Substitutions in an antibody Fv modelled against a PRC-barrel domain-containing protein

The target was a PRC-barrel domain-containing protein from Bacillaceae, possibly a single domain of it.

Target sequence: MRLSQLSGKELIDIERGQKLGVLGQTDLLFDEKTGLLKALIIPKSSWMGLKRREQDISIPWHHIETIGRDMIIVQNNKKD

Starting Fv, with heavy (HC) and light (LC) chains each numbered sequentially: VH: EVQLQESGPSLVKPSQTLSLTCSVTGDSKNIDLWNWIRKFPGNKLEYMGYIYSEEYINYSPSLKSRISITRDTSKNQHYLQLNSVTSEDTATYYCASGDPSKWLVMVYWGQGTTLTVSS VL: DIVMTQSHKFMSTSVGHRVSITCKASQDVMWQVAWYQQKPGQSPKLLIYWASNRHTGVPDRFTGSGSGTDFTLTISNVQSEDLADYFCQQSLFLPPTFGGGTKLEIK

Computed backbone of the complex, before any changes:
Amino acid sequence: MRLSQLSGKELIDIERGQKLGVLGQTDLLFDEKTGLLKALIIPKSSWMGLKRREQDISIPWHHIETIGRDMIIVQNNKKD
Amino acid sequence: EVQLQESGPSLVKPSQTLSLTCSVTGDSKNIDLWNWIRKFPGNKLEYMGYIYSEEYINYSPSLKSRISITRDTSKNQHYLQLNSVTSEDTATYYCASGDPSKWLVMVYWGQGTTLTVSS
Amino acid sequence: DIVMTQSHKFMSTSVGHRVSITCKASQDVMWQVAWYQQKPGQSPKLLIYWASNRHTGVPDRFTGSGSGTDFTLTISNVQSEDLADYFCQQSLFLPPTFGGGTKLEIK
């Protein structure tokens, strides 16, 4: 899967059963030495739909539970 | 263990540029997120900004026009510059960082350095 | 910016009692909240991250709870060394922002 394929997917907070919005272009932060992913960055201009967000969002990568065809599931995964 | 230490002047005149250094020692090879936070005399904390991996920078909107955060990886140091300071910039300045698994959670803190802006 | 509000600037309690410190976010921050303790003359220390996860070495009497906009740090069996300022911090929206702090006094 390429990073550009996250565009058009809906971000879902499964802990609260909330839809957070449909993504446009996103970015990834990763450790250059290890290749480990750190965070999903969602620029304020990235959201699709009628309303703009006022601030960029940063989600720890380890909270990304599933990347499906139409949605990205986030949850508060227990560390370890 | 990672240790952070802030250094720089304790007194700066209004309209000058504040310049502080964060020196990093210990086992920091897996740490790539470096933050600056300040605490005002009223005990309020303000997040100032971060630099991640030398290239990804985010600043608090209230400071965006005056702040610069940079890194020198060869010296294992990070720098804060704040232009055009006023007495409202009098504060204790901290550098802080997290471990690789806790994005934007401040696990390691320097001891802090108090800076007074006074004529 | 996302405002984190700690409605009580000061709280007072006695050794052995239970106290709850609250923090309210101006927007839904999911679970992306940390709690810090700052004892007099010291730098802040991490207590809780991601709403409810206790940082290594933090005593079990410190617990975090909440999600969305309402968060609580609960200190059970308060000890005299718990005299400190307590700050919440959200990290979902960039930049992160801190609450105004709550000073816990021990009688």

All structures and effects reported here were computed, and none was measured.

In trial 1, the HC Tyr52→Phe variant was predicted to bind the target better than the starting design. In CDR-H2, the tyrosine had rested against target Leu29 and hydrogen-bonded to the backbone of Phe30. Phenylalanine gave up that bond, kept Leu29 and added packing against target Phe30 and Lys38, suggesting that this largely nonpolar patch suited a ring without a hydroxyl. The variant became the incumbent.

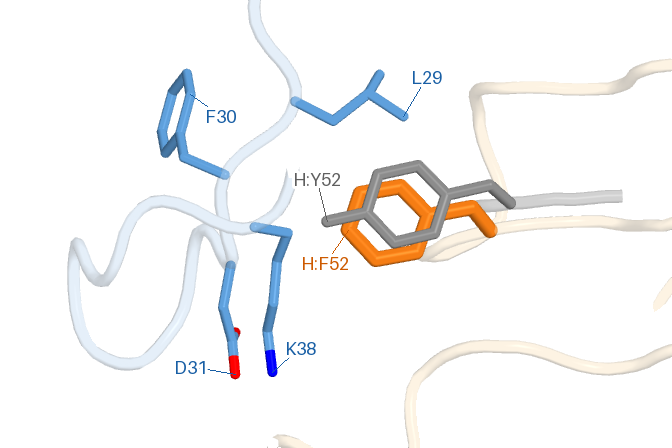
HC Tyr52→Phe beside target Leu29, Phe30, Asp31 and Lys38, with the old side chain in gray, the new one in orange and target residues in blue. Only one of the repeated predictions is pictured each time, with dashes for its possible hydrogen bonds; the discussion ignores those that don't recur across predictions.

Bearing the LC Tyr49→Glu and LC Phe93→Arg substitutions in trial 2, the binder was expected to bind less strongly than the incumbent. Framework Tyr49 had grazed target Lys79, whereas glutamate made no lasting contact. In CDR-L3, arginine retained the phenylalanine's contact with target Gln55 but not with Ile57, a poor partner for a charged group. LC Leu94 also lost its backbone hydrogen bond to target Gln55, while LC Asn53 reached target Lys78. The two effects could not be separated, and both substitutions were dropped.

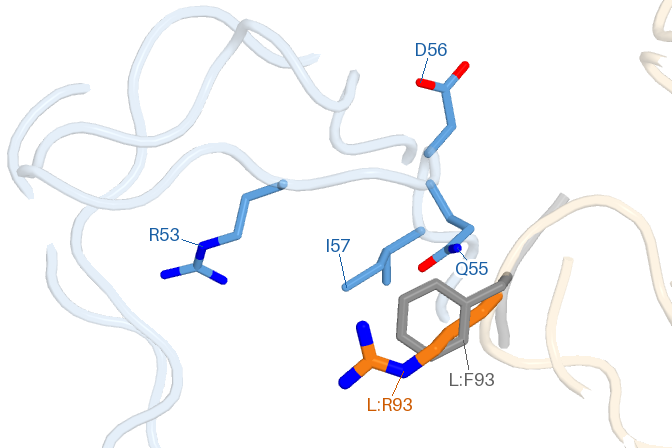
LC Phe93→Arg with target Arg53, Gln55, Asp56 and Ile57.

Per the model, HC Ser53→Arg in trial 3 probably lowered affinity sharply. The CDR-H2 serine had hydrogen-bonded to target Glu32. Arginine might in principle pair with that carboxylate, but the variant could not be placed reliably on the target. The long side chain may have been too bulky for the site, and it was rejected.

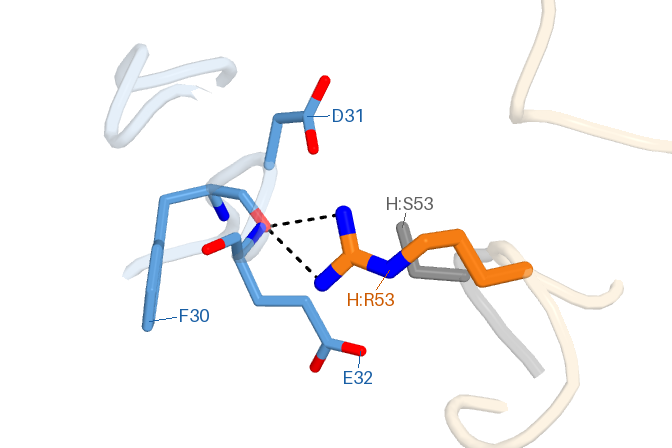
HC Ser53→Arg near target Phe30, Asp31 and Glu32.

The LC Leu92→Ile variant of trial 4 was computed to bind worse. Both residues at this CDR-L3 position lay against target Ile57 and formed a main-chain hydrogen bond with Ser58. Elsewhere, LC Gln32 lost its hydrogen bond to target His63, but the contacts offered no firm explanation for the decline. The incumbent stood.

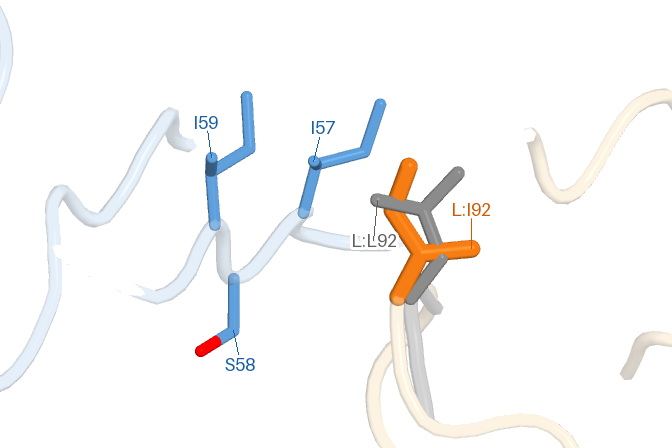
LC Leu92→Ile alongside target Ile57, Ser58 and Ile59.

Bearing HC Ser53→Ala in trial 5, the binder was predicted to bind less strongly. Without the hydroxyl, the hydrogen bond to target Glu32 was reduced to a glancing contact. Together with the arginine result, this suggested a site suited to a small hydrogen-bond donor. Serine was retained.

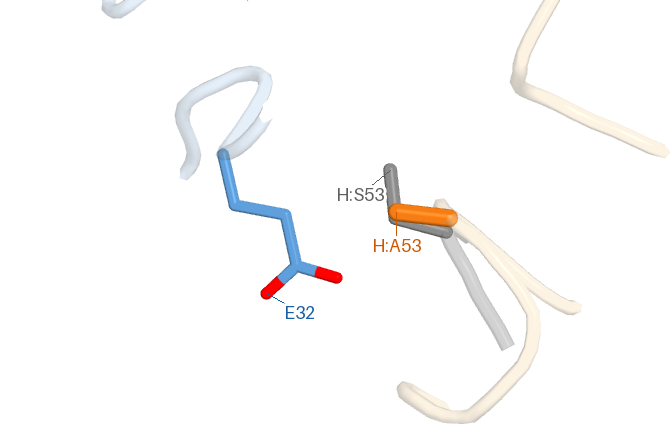
HC Ser53→Ala next to target Glu32.

According to the model, LC Met30→Ser in trial 6 probably caused a large loss of affinity. The CDR-L1 methionine had nestled against target Leu20 and Val74, and with serine no dependable complex was obtained. A short polar side chain presumably left these hydrophobic residues uncovered, and the substitution was discarded.

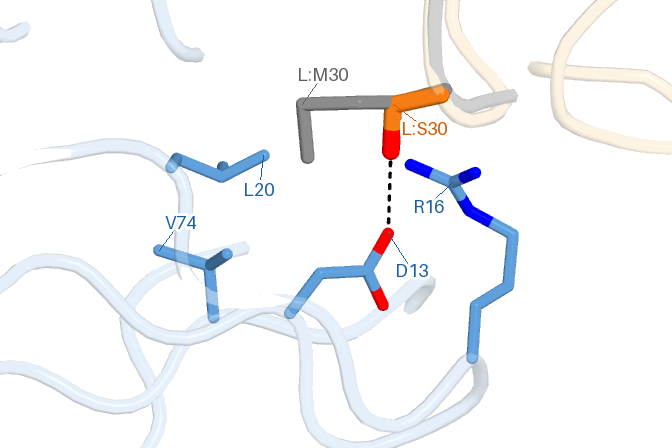
LC Met30→Ser near target Asp13, Arg16, Leu20 and Val74.

In trial 7, the variant combining LC Trp31→Tyr and LC Ser52→Ala was predicted to bind worse. The CDR-L1 tryptophan had spread across target Asp13, Glu15, His63, Val74, Gln75 and Asn76 and hydrogen-bonded to His63. The smaller tyrosine ring kept only Asp13, Gln75 and Asn76. In CDR-L2, alanine lost the serine's marginal contact with target Lys78. The reduced aromatic coverage was a plausible cause, although it was not tested alone. Neither substitution was kept.

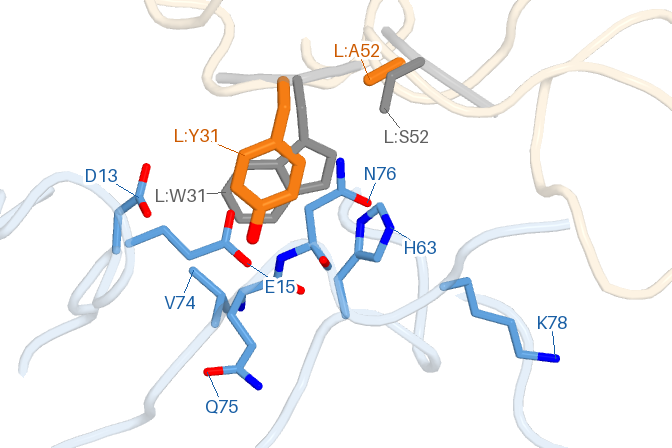
LC Trp31→Tyr and LC Ser52→Ala with target Asp13, Glu15, His63, Val74, Gln75, Asn76 and Lys78.

Bearing HC Ile31→Ser in trial 8, the binder was expected to bind more strongly. The CDR-H1 isoleucine had made no persistent contact, and serine only brushed target Lys33. HC Tyr56 gained contact with target Ile41, and LC Asn53 with Lys78. Meanwhile, HC Asp32 lost its salt bridge and HC Pro100 its backbone hydrogen bond to target Lys38, and HC Ser53 lost its bond to Glu32. These exchanges did not readily explain the gain, though a small polar residue may have suited the charged surroundings. The variant became the incumbent.

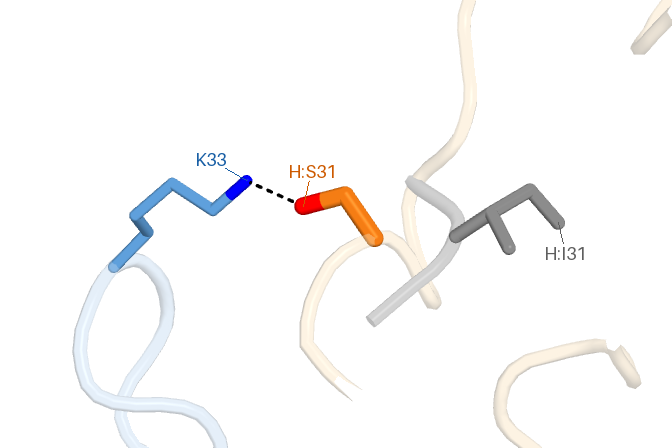
HC Ile31→Ser beside target Lys33.

Per the model, LC Leu92→Tyr in trial 9 probably boosted affinity. Tyrosine preserved the packing against target Ile57 and the main-chain bond with Ser58, and it extended to Ile59. LC Met30 also reached target Ile59, while LC Gln32 and LC Ser91 formed backbone-mediated hydrogen bonds with target Ser58. The bond from LC Gln32 to target His63 disappeared, as it had with isoleucine, so that loss alone did not decide the outcome. The larger ring appeared to cover this hydrophobic strand more fully than either aliphatic residue, and it was carried forward.

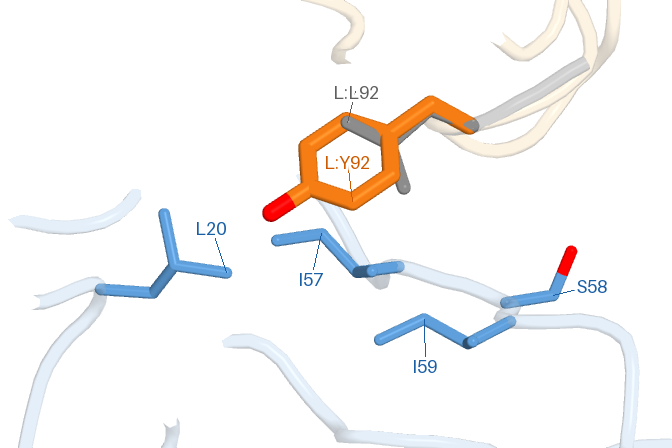
LC Leu92→Tyr with target Leu20, Ile57, Ser58 and Ile59.

The HC Phe52→Tyr variant of trial 10, a return to the starting residue, was computed to bind far worse than the incumbent. Tyrosine touched target Leu29 and Phe30 and hydrogen-bonded to the backbone of Phe30 and Asp31. However, both it and HC Trp103 lost contact with target Lys38, and LC Ser91 lost its bond to target Ser58. As in trial 1, the hydroxyl's bonds seemed not to compensate for poorer packing. Phenylalanine stayed.

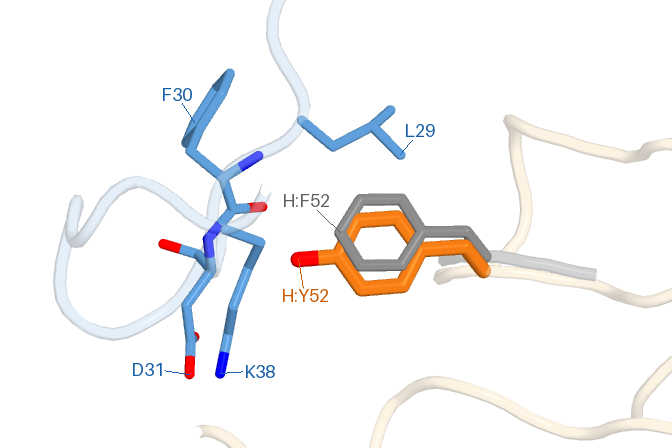
HC Phe52→Tyr beside target Leu29, Phe30, Asp31 and Lys38.

Bearing HC Glu54→Ser and HC Lys102→Leu in trial 11, the binder was predicted to bind more strongly. Position 54, in CDR-H2, had no stable contact before or after. In CDR-H3, the lysine had likewise made none, whereas leucine formed a backbone hydrogen bond to target Lys38. LC Leu94 gained target Ile41, although HC Asp32 came close to the similarly charged target Glu32. Removing a positive charge near the target's lysines may have helped, but neither substitution could be credited alone. Both entered the incumbent.

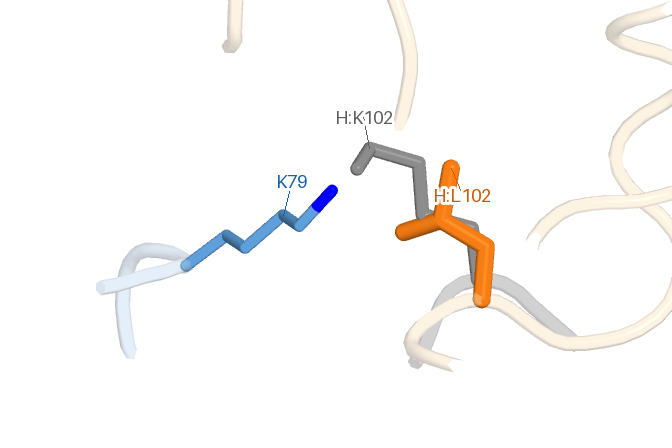
HC Lys102→Leu near target Lys79.

According to the model, LC Leu94→Ile in trial 12 probably left affinity about the same. Like leucine, isoleucine at this CDR-L3 position lay against target Ile41, Asp56, Ile57 and Ser58, with backbone hydrogen bonds to Gln55 and Asp56. The isomers are similar in size and hydrophobicity, which likely explained the tolerance. The incumbent kept leucine.

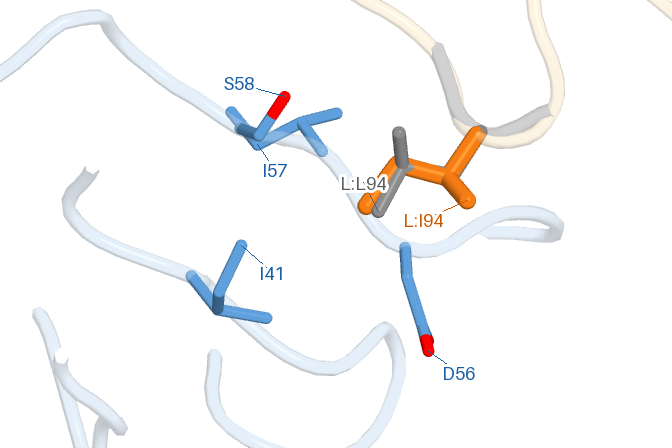
LC Leu94→Ile with target Ile41, Asp56, Ile57 and Ser58.

In trial 13, the LC Asp28→Thr variant was predicted to bind much worse. The CDR-L1 aspartate had formed a salt bridge with target Arg16, which neutral threonine merely skimmed. LC Leu94 also lost target Ile41. HC Asp32 traded its proximity to target Glu32 for a salt bridge with Lys38, and HC Leu102 and LC Met30 gained target Lys79 and Asp13, respectively. These gains apparently could not replace the charge pair at Arg16, and the variant was rejected.

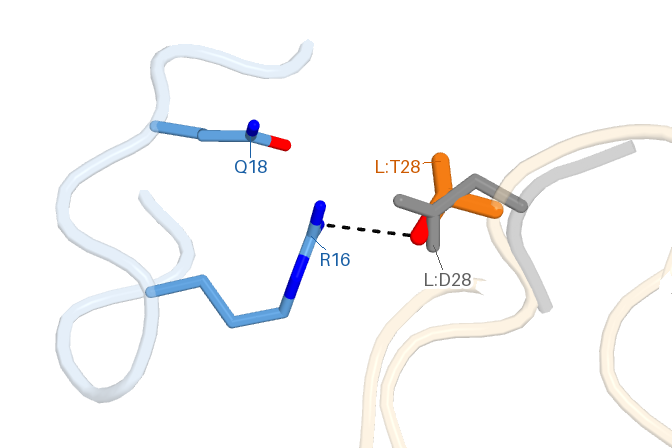
LC Asp28→Thr near target Arg16 and Gln18.

Bearing HC Ser101→Gly in trial 14, the binder was expected to bind less strongly. The CDR-H3 serine had both touched and hydrogen-bonded to target Lys79, whereas glycine only grazed Lys38. HC Leu102 lost its bond to target Lys38, and LC Ser91 its bond to Ser58. New contacts from HC Leu102, LC Trp31 and LC Trp50 to target Lys79, Asn76 and Lys78, respectively, did not offset this. Glycine removed the hydroxyl and may also have loosened the loop, and it was not adopted.

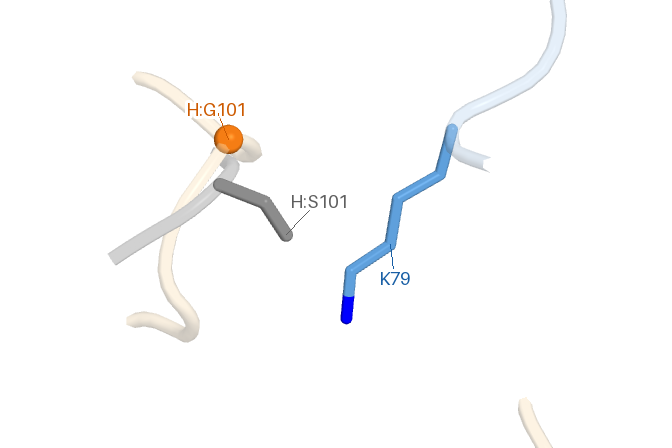
HC Ser101→Gly beside target Lys79.

Per the model, HC Leu104→Met together with LC Ser91→Ala in trial 15 probably lowered affinity greatly. In CDR-H3, methionine lost the leucine's faint contact with target Ser58, while in CDR-L3 alanine kept the serine's backbone bond to that residue. HC Leu102 lost its bond to target Lys38, and LC Met30 its contact with Ile59. Such modest local changes did not account for so large a decline, and both substitutions were discarded.

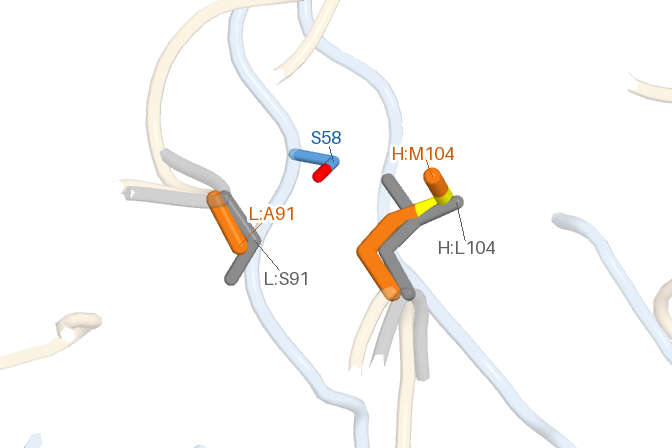
LC Ser91→Ala and HC Leu104→Met around target Ser58.

The LC Phe93→Ser variant of trial 16 was computed to bind far worse. The phenylalanine ring had covered target Gln55 and Ile57, and without it the model found no reliable binding arrangement. This was consistent with trial 2, where arginine failed to hold Ile57, and suggested that the position needed a large nonpolar surface. The incumbent was unchanged.

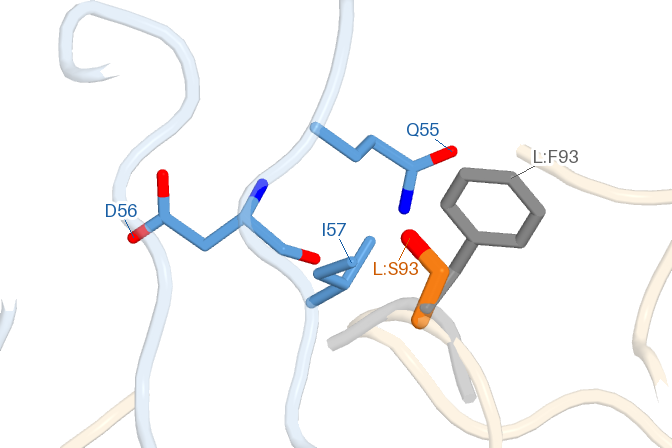
LC Phe93→Ser, superimposed on the earlier design's pose, with target Gln55, Asp56 and Ile57.

Bearing HC Pro100→Glu and LC Asp28→Asn in trial 17, the binder was predicted to bind much less strongly. In CDR-H3, glutamate kept the proline's backbone bond to target Lys38. Asparagine replaced the salt bridge to target Arg16 with a hydrogen bond to Gln18. HC Ser53 lost its bond to target Glu32 and HC Ser101 its packing against Lys79, while LC Met30 gained target Asp13 and Val74. The result agreed with trial 13 in favoring a negative charge at LC position 28, although losing the rigid proline may have contributed. Neither substitution was retained.

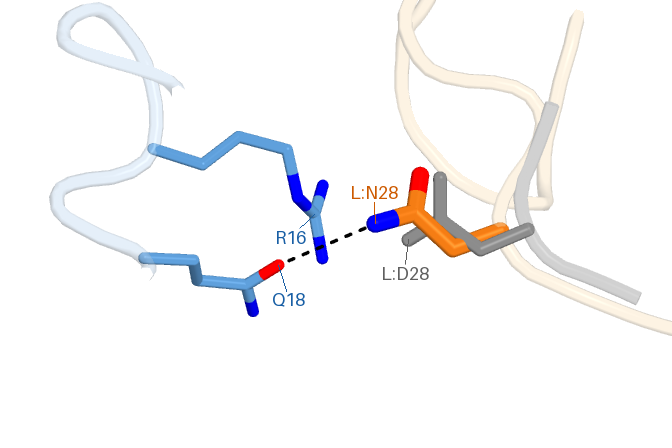
LC Asp28→Asn near target Arg16 and Gln18.

The best design overall was the incumbent from trial 11, carrying HC Ile31→Ser, HC Tyr52→Phe, HC Glu54→Ser, HC Lys102→Leu and LC Leu92→Tyr. It was predicted to bind far better than the starting design, and its interface was modelled with confidence.

Final sequence: VH: EVQLQESGPSLVKPSQTLSLTCSVTGDSKNSDLWNWIRKFPGNKLEYMGYIFSSEYINYSPSLKSRISITRDTSKNQHYLQLNSVTSEDTATYYCASGDPSLWLVMVYWGQGTTLTVSS VL: DIVMTQSHKFMSTSVGHRVSITCKASQDVMWQVAWYQQKPGQSPKLLIYWASNRHTGVPDRFTGSGSGTDFTLTISNVQSEDLADYFCQQSYFLPPTFGGGTKLEIK

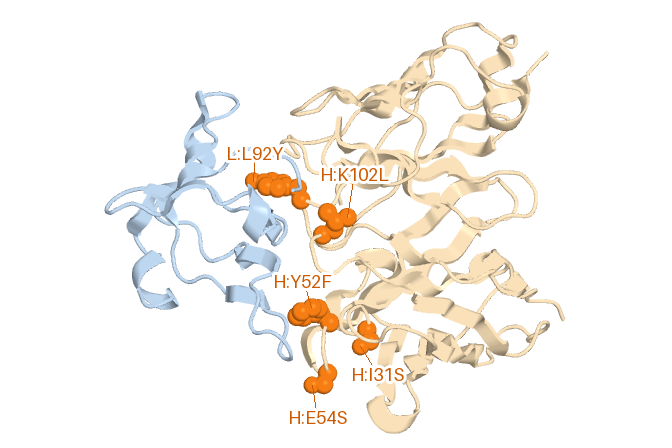
The whole final complex, with the target in pale blue, the binder in pale orange and side chains that differ from the start as orange spheres.

The predictions favored a binder that followed target Gln55 to Ile59 with backbone hydrogen bonds and large, mostly nonpolar side chains: tyrosine at LC 92, phenylalanine at LC 93 and either leucine or isoleucine at LC 94. Nearby, they favored methionine at LC 30 and the broad ring of LC Trp31 over target His63 and Val74. Phenylalanine suited HC 52, against target Leu29, Phe30 and Lys38. HC Trp103 and LC Trp50 flanked target Pro60 but were never varied.

Among polar contacts, the predictions favored aspartate at LC 28 opposite target Arg16, and serines at HC 53 and HC 101 for target Glu32 and Lys79. They disfavored neutralizing LC Asp28, shrinking LC Met30 or LC Phe93 to serine, placing arginine at HC 53 and restoring the hydroxyl at HC 52.